# Editing a nanobody against TsaE

The target is the bacterial tRNA threonylcarbamoyladenosine biosynthesis protein TsaE: MSLTLHLPDSDATVALGRALASILSRMDAPPALLLQGELGSGKTTLVRGFVESLPGAEAAEVSSPSFNICNLYPTSPGVAHFDLYRLEGMPPDDALFDSLEDPDTITVVEWIQFLPREMWPDQALFLEWTPSDTGRSLVLHAMGGAARDVVDALRPE

The starting nanobody, numbered sequentially along its chain, is: EVQLVESGGGLVQPGGSLRLSCAASGFGFSSPWQGWFRQAPGQEREFVALITSKLGYTDYEDSAKGRFTISRDNAKNTVYLQMNSLKPEDTGVYFCAALIFDLETQIASFYWGQGTQVTVSS

Here is the predicted structure of the unmutated complex.
């Protein structure tokens, strides 16, 4: 199941992040967010909107964890924000898989294409940015029942 | 074509109230997400509030919490922003925003309204 979105500017990307947070924070077992796109596509902007919509966001400064393994945001639910850009041929840190298995934490992964597909979680919303002449084009791919419920919430009644 | 039309802006004293409306008109669409942004002179556009249509979930930027309420009338395809306890810092142009899902193409796009002025002055 997929949904194609056109995002004309960064404000729209923030709005999508906030809408996803409103849906996921009310789920018993929310899917992971897996983000794929070029530098400057809007991945971290979406994460900022997502985190800022959660209780506890005042203590969070959202940035790309390119030089760290993970940024932990003390929101409710908690958010673990990974960036795989500098994986450099090493296996991913166990912290990623610990986070994916933690039901009290929403895992967000930038540059997911650097993780082999056999290691991807079964319950995930995969966000794929593509270039557009007039903004950003984004495809949401639902992997598993939880992610399908998220996409359904963004589709017609 | 889908159009978003805002109304309800105006001049109000600090502590006053305003109710903004955003009506979505057109055929062959649904709007699973609607919200409000604002822009003060010389500032970037800021998020204010959102509502999802199916589950009715809401979200607010921090300074709006407890003062603003977003709501939706599905029969009229209209979203409202009730703004209470208004402050001079709330002054700006308020834009309606919507995620519009085209039923024929199956593509969703964000749309902006033209904006409505809100002025809070002592």

Every structure and binding effect described here is a computed prediction, not a measurement.

Step 1. Problem: Binder Pro32 in CDR1 rests against target Leu154, while Lys54 in CDR2 hydrogen-bonds to the target backbone at Asp152 and Pro156. What do Pro32→Gln and Lys54→Arg do together? Solution: They are predicted to be tolerated, and the starting design remains the parent sequence. Gln32 adds contact with target Arg155, while Arg54 keeps the Asp152 bond but loses the Pro156 bond. Gains and losses may roughly cancel.

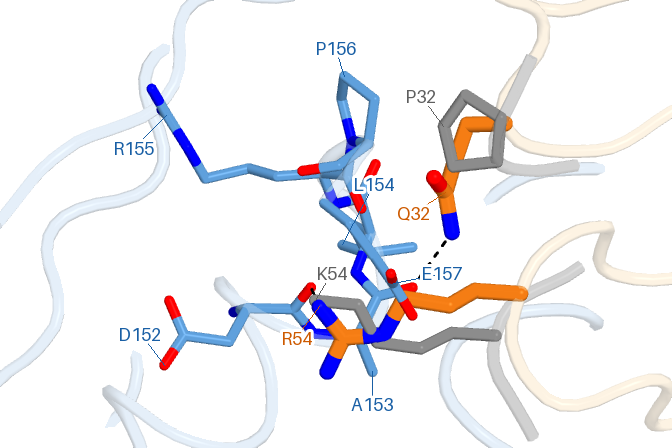
Pro32→Gln and Lys54→Arg beside target Asp152 to Glu157, with old side chains gray, new ones orange and target residues blue. Here and below, any dashes link polar atoms that lie close in one sampled model; the discussion ignores those that don't recur across predictions.

Step 2. Problem: Binder Tyr57 in CDR2 lies against target Ser22, Ile23 and Arg26. Phe110 in CDR3 pairs its backbone with target His6 and nestles among Leu7, Pro8, Ala12 and Ala15. How do Tyr57→Arg and Phe110→Met fare? Solution: Predicted binding is far weaker, and the variant has no reliable placement on TsaE. Losing either aromatic ring could be responsible.

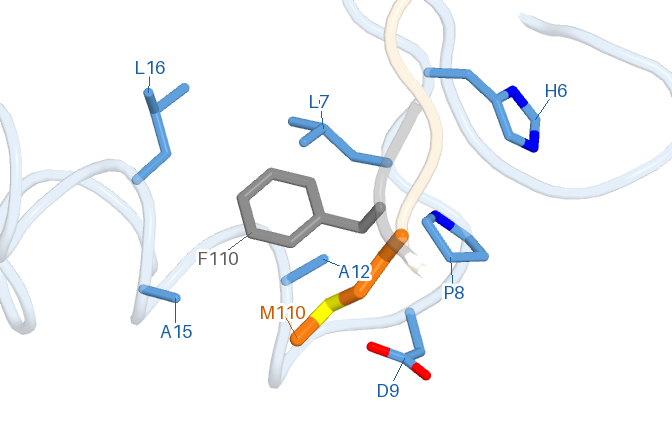
Phe110→Met near target His6, Leu7, Pro8, Ala12 and Ala15.

Step 3. Problem: Binder Asp59 in CDR2 forms a salt bridge with target Arg18 and a hydrogen bond with target Ser53. What follows from Asp59→Asn, together with Phe110→Val beside target Leu7 and Pro8? Solution: The pair ranks worse, and its binding geometry is uncertain. Asparagine lacks the charge and valine fills less space than a ring, so either edit may contribute.

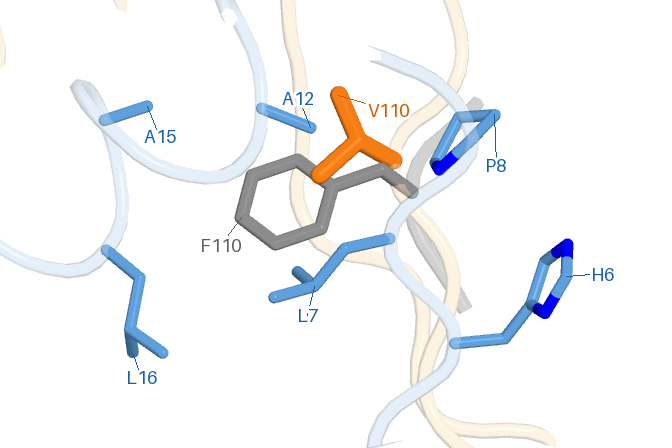
Phe110→Val near target Leu7, Pro8, Ala12 and Ala15.

Step 4. Problem: What if the only edit is Asp59→His, at the binder's salt bridge to target Arg18? Solution: The predicted loss is large. No dependable structure emerges, but a bulkier, mostly neutral ring is probably a poor substitute for a carboxylate facing arginine.

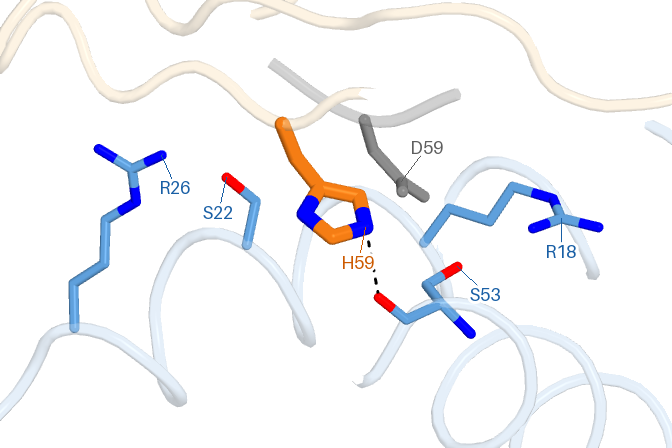
Asp59→His with target Arg18, Ser22, Arg26 and Ser53.

Step 5. Problem: Binder Ala108 in CDR3 pairs its backbone with target strand residues Thr4 and His6 and touches Leu5. What happens with Ala108→Trp plus Lys54→Ile, at the lysine bonded to target Asp152 and Pro156? Solution: The edits are expected to reduce affinity sharply. The new contacts are uncertain, though tryptophan may crowd the strand pairing, and an isoleucine side chain cannot donate hydrogen bonds.

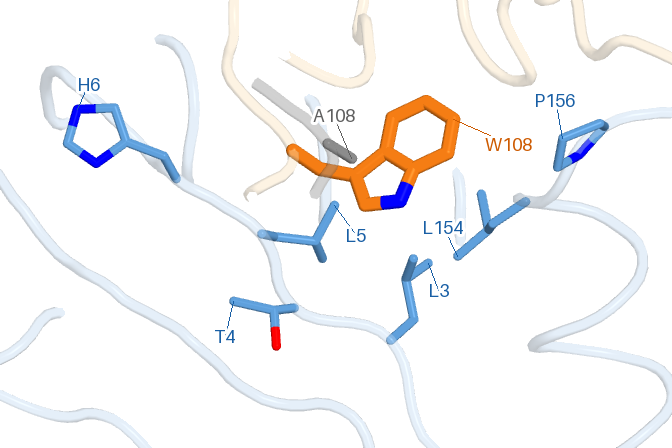
Ala108→Trp, overlaid on the parent's pose, near target Leu3 to His6, Leu154 and Pro156.

Step 6. Problem: Binder Tyr57 covers Ser22, Ile23 and Arg26 on a target helix. How does Tyr57→Asn compare? Solution: It ranks about the same, so the parent sequence stays. Asn57 gives up Ile23 but still touches Ser22 and Arg26, and a new hydrogen bond to the Ser22 backbone may compensate.

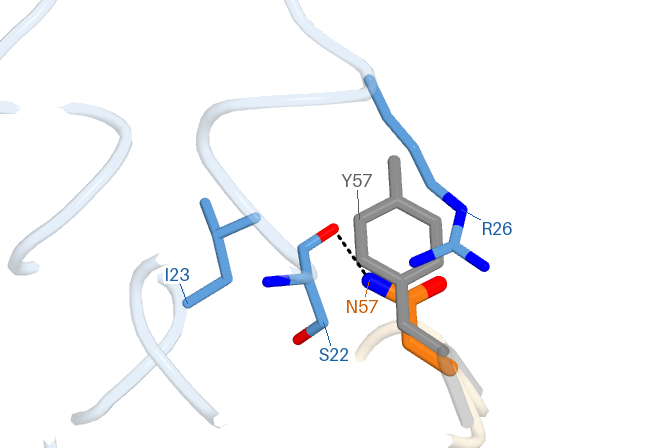
Tyr57→Asn beside target Ser22, Ile23 and Arg26.

Step 7. Problem: Binder Ser30 in CDR1 touches target Pro156, and Asp59 pairs with target Arg18. What is the effect of Ser30→Leu with Asp59→Trp? Solution: The combination is predicted to be very damaging, and the complex cannot be modelled with confidence. The missing negative charge is a plausible cause, although this step cannot separate the edits.

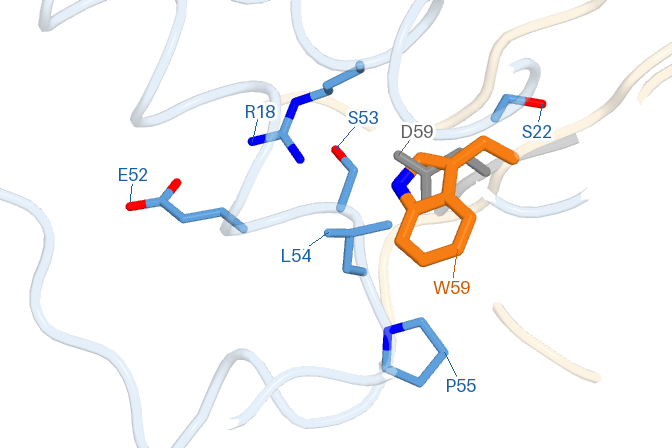
Asp59→Trp near target Arg18, Ser22 and Glu52 to Pro55.

Step 8. Problem: The binder's own Ser53, in CDR2, has no stable contact with TsaE, whereas Ala108 lies along target Thr4 to His6. What do Ser53→Gly and Ala108→Thr bring? Solution: Predicted binding is weaker, with no clear docking arrangement. Glycine might loosen CDR2, or branched threonine might fit poorly against the target strand.

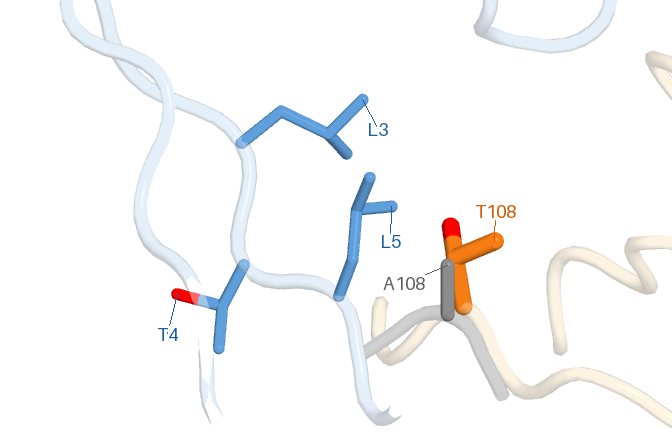
Ala108→Thr beside target Leu3, Thr4 and Leu5.

Step 9. Problem: How does Asp59→Trp behave alone, replacing the binder's link to target Arg18 and Ser53? Solution: It ranks far worse, so this edit needs no help from Ser30→Leu to cause a loss like that in step 7. Its contacts are unresolved, but lost charge and added bulk are likely reasons.

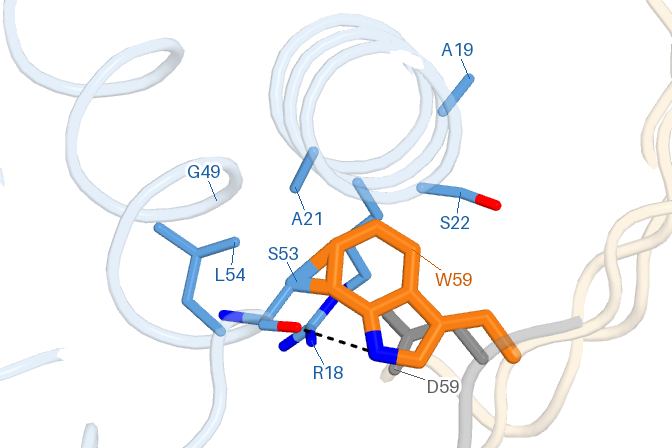
Asp59→Trp among target Arg18, Ala19, Ser22 and Ser53.

Step 10. Problem: Binder Lys54 reaches the target backbone at Asp152 and Pro156, and Phe110 sits among target Leu7, Pro8, Ala12 and Ala15. Where do Lys54→Arg and Phe110→Leu rank? Solution: They give a large predicted loss and no trustworthy pose. Arg54 is tolerated alongside Gln32 in step 1, so suspicion falls on leucine failing to replace the flat ring, though that edit is not isolated.

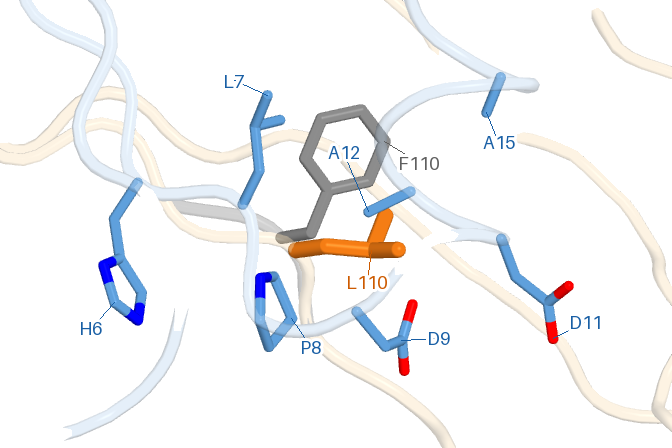
Phe110→Leu, overlaid on the parent's pose, near target His6 to Asp9, Ala12 and Ala15.

Step 11. Problem: Binder Ser31 in CDR1 makes no lasting target contact, while Phe101 in CDR3 touches target Leu3, Arg155 and Pro156. What comes of Ser31→Val and Phe101→Leu? Solution: The pair is predicted to be advantageous and enters the parent sequence. Val31 only grazes Pro156, and Leu101 keeps just Arg155. Elsewhere, binder Arg45 gains a salt bridge to target Asp9, Pro32 meets target Pro156 and Ile107 meets target His6, while Lys54 loses its bond to target Asp152. The benefit may come from this wider resettling.

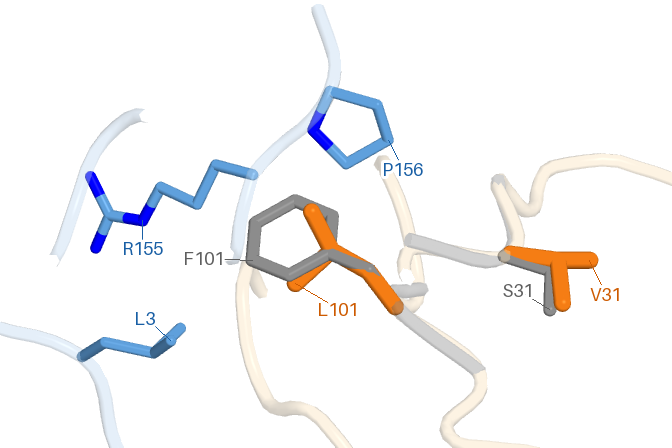
Ser31→Val and Phe101→Leu with target Leu3, Arg155 and Pro156.

Step 12. Problem: In the new parent sequence, Tyr57 still lies against target Ser22, Ile23 and Arg26. What does Tyr57→Asn do here? Solution: This time it ranks worse. Asn57 again bonds to the Ser22 backbone and loses Ile23, so its contacts do not explain the difference from step 6. An edit's effect can evidently depend on the surrounding sequence.

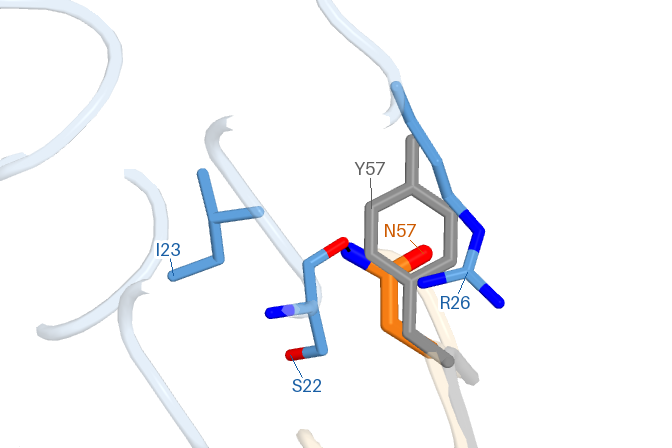
Tyr57→Asn with target Ser22, Ile23 and Arg26.

Step 13. Problem: Valine is close in size to binder Asp59, the partner of target Arg18 and Ser53. How does Asp59→Val fare? Solution: Predicted binding is much weaker. Val59 touches target Ser22 and Ser53 but makes neither the salt bridge nor the hydrogen bond, and binder Arg45 also loses its bridge to target Asp9. This suggests that position 59 depends on its chemistry as well as its size.

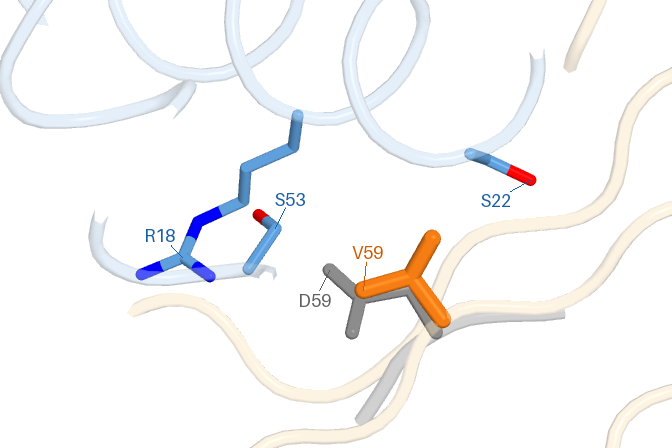
Asp59→Val beside target Arg18, Ser22 and Ser53.

Step 14. Problem: What does a larger ring, Tyr57→Trp, do where the binder meets target Ser22, Ile23 and Arg26? Solution: It is expected to reduce affinity. Trp57 keeps Ile23 and Arg26 but leaves Ser22. Binder Phe37 loses contact with target Asp11, Arg45 its bridge to target Asp9, and Asp59 its hydrogen bond to target Ser53. The bigger ring may nudge the whole nanobody out of position.

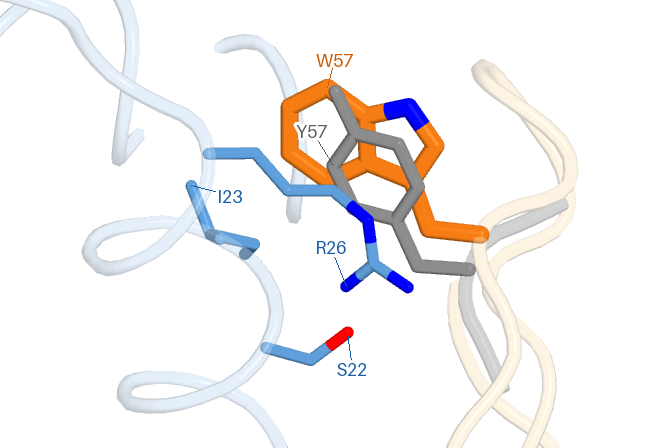
Tyr57→Trp against target Ser22, Ile23 and Arg26.

Step 15. Problem: Binder Thr52 in CDR2 has no consistent target contact, and Leu101 touches only target Arg155. What happens with Thr52→Val and the reversion Leu101→Phe? Solution: The result is a predicted gain, and both edits join the parent sequence. Phe101 regains target Leu3 and Pro156, Val52 and binder Leu55 meet target Ile23, and Lys54 recovers its bond to target Asp152. Better nonpolar coverage probably helps, though neither edit can take sole credit.

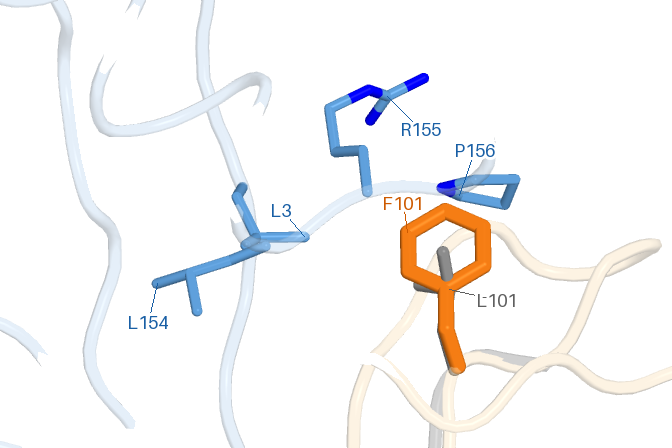
Leu101→Phe near target Leu3, Leu154, Arg155 and Pro156.

Step 16. Problem: Binder Asp59 holds target Arg18 and Ser53, while Phe101 spans target Leu3, Arg155 and Pro156. How do Asp59→Ser and Phe101→Trp perform? Solution: They rank far worse. Ser59 only brushes its partners, whereas Trp101 keeps the same neighbors, although binder Gln106 loses its hydrogen bond to target Arg155. Given the single edits at position 59, the broken salt bridge is the likelier cause.

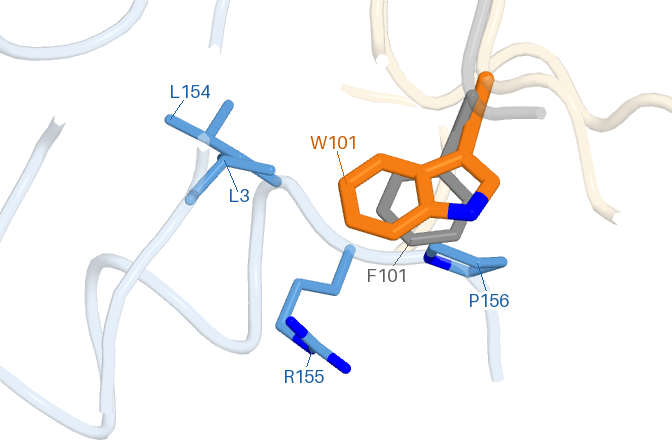
Phe101→Trp near target Leu3, Leu154, Arg155 and Pro156.

Step 17. Problem: In the binder's CDR3, Leu99 touches target Leu5 and Leu103 touches target Pro156. What is the effect of Leu99→Phe and Leu103→Tyr? Solution: Predicted binding is essentially unchanged, and the parent sequence keeps its leucines. Phe99 extends to target Leu7 and Leu16, and Tyr103 stays on Pro156. Binder Phe101 and Gln106 lose their interactions with target Arg155, which may offset the added packing.

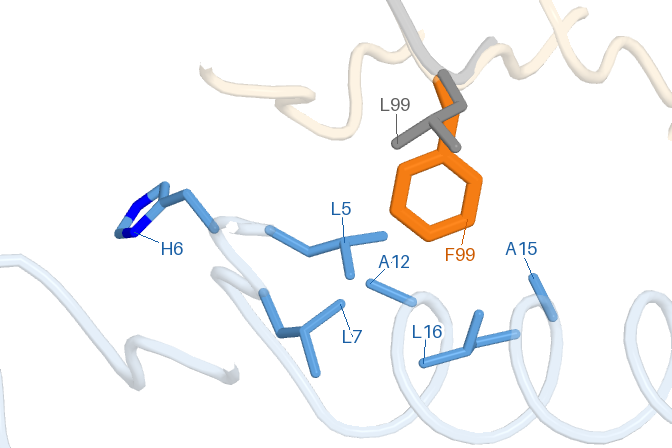
Leu99→Phe among target Leu5, Leu7, Ala12, Ala15 and Leu16.

Step 18. Problem: Binder Trp33 in CDR1 rests on the target helix at Ala15 and Ala19. What does Trp33→Ile do? Solution: It is expected to enhance affinity greatly and is carried forward. Ile33 keeps Ala19 and reaches target Leu154, binder Leu50 now meets Ala15 and Ala19, and Val52 also meets Ala19. Binder Thr58 loses a backbone hydrogen bond to target Arg26, but Asp62 is no longer near the like charge of target Glu58. The smaller side chain probably lets its neighbors close in on the helix.

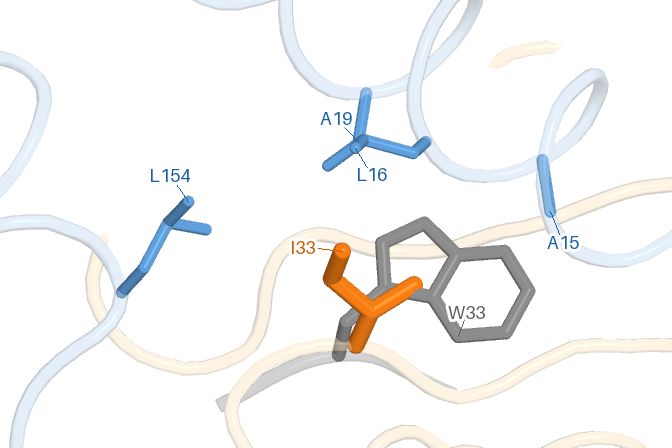
Trp33→Ile with target Ala15, Leu16, Ala19 and Leu154.

The best design of the series carries Ser31→Val, Trp33→Ile and Thr52→Val, and ranks far better than the start. Its sequence is: EVQLVESGGGLVQPGGSLRLSCAASGFGFSVPIQGWFRQAPGQEREFVALIVSKLGYTDYEDSAKGRFTISRDNAKNTVYLQMNSLKPEDTGVYFCAALIFDLETQIASFYWGQGTQVTVSS

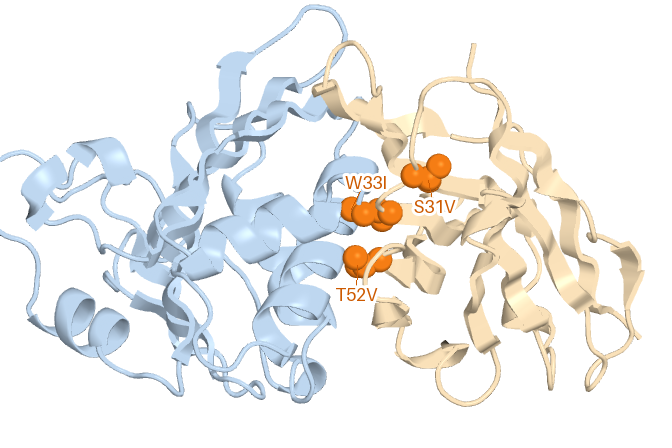
The final complex, with TsaE pale blue, the nanobody pale orange and side chains that differ from the start as orange spheres.

Along the target helix from Ala15 to Arg26, the predictions favor medium-sized nonpolar side chains beside a well-placed charge. Binder Ile33, Leu50 and Val52 cover target Ala15, Ala19 and Ile23, and isoleucine ranks far above tryptophan at position 33. Binder Asp59, facing target Arg18 and Ser53, is the clearest requirement, since every variant that replaces it ranks worse. Tyrosine is the safest choice at binder position 57, where tryptophan is a predicted loss and asparagine at best breaks even.

At the target's N-terminal strand, the predictions favor keeping small Ala108 and aromatic Phe110 in the stretch of CDR3 that pairs with the target backbone, although both are only tested in paired edits. Framework Arg45 complements nearby target Asp9 and Asp11. Toward the target's C-terminus there seems to be more freedom, as leucine and phenylalanine at binder position 101 each appear in an improved design, and adding rings at 99 and 103 together brings no predicted gain. The models argue against removing the charge at 59, enlarging 108, giving up the ring at 110, or placing tryptophan against the helix at 33, 57 or 59.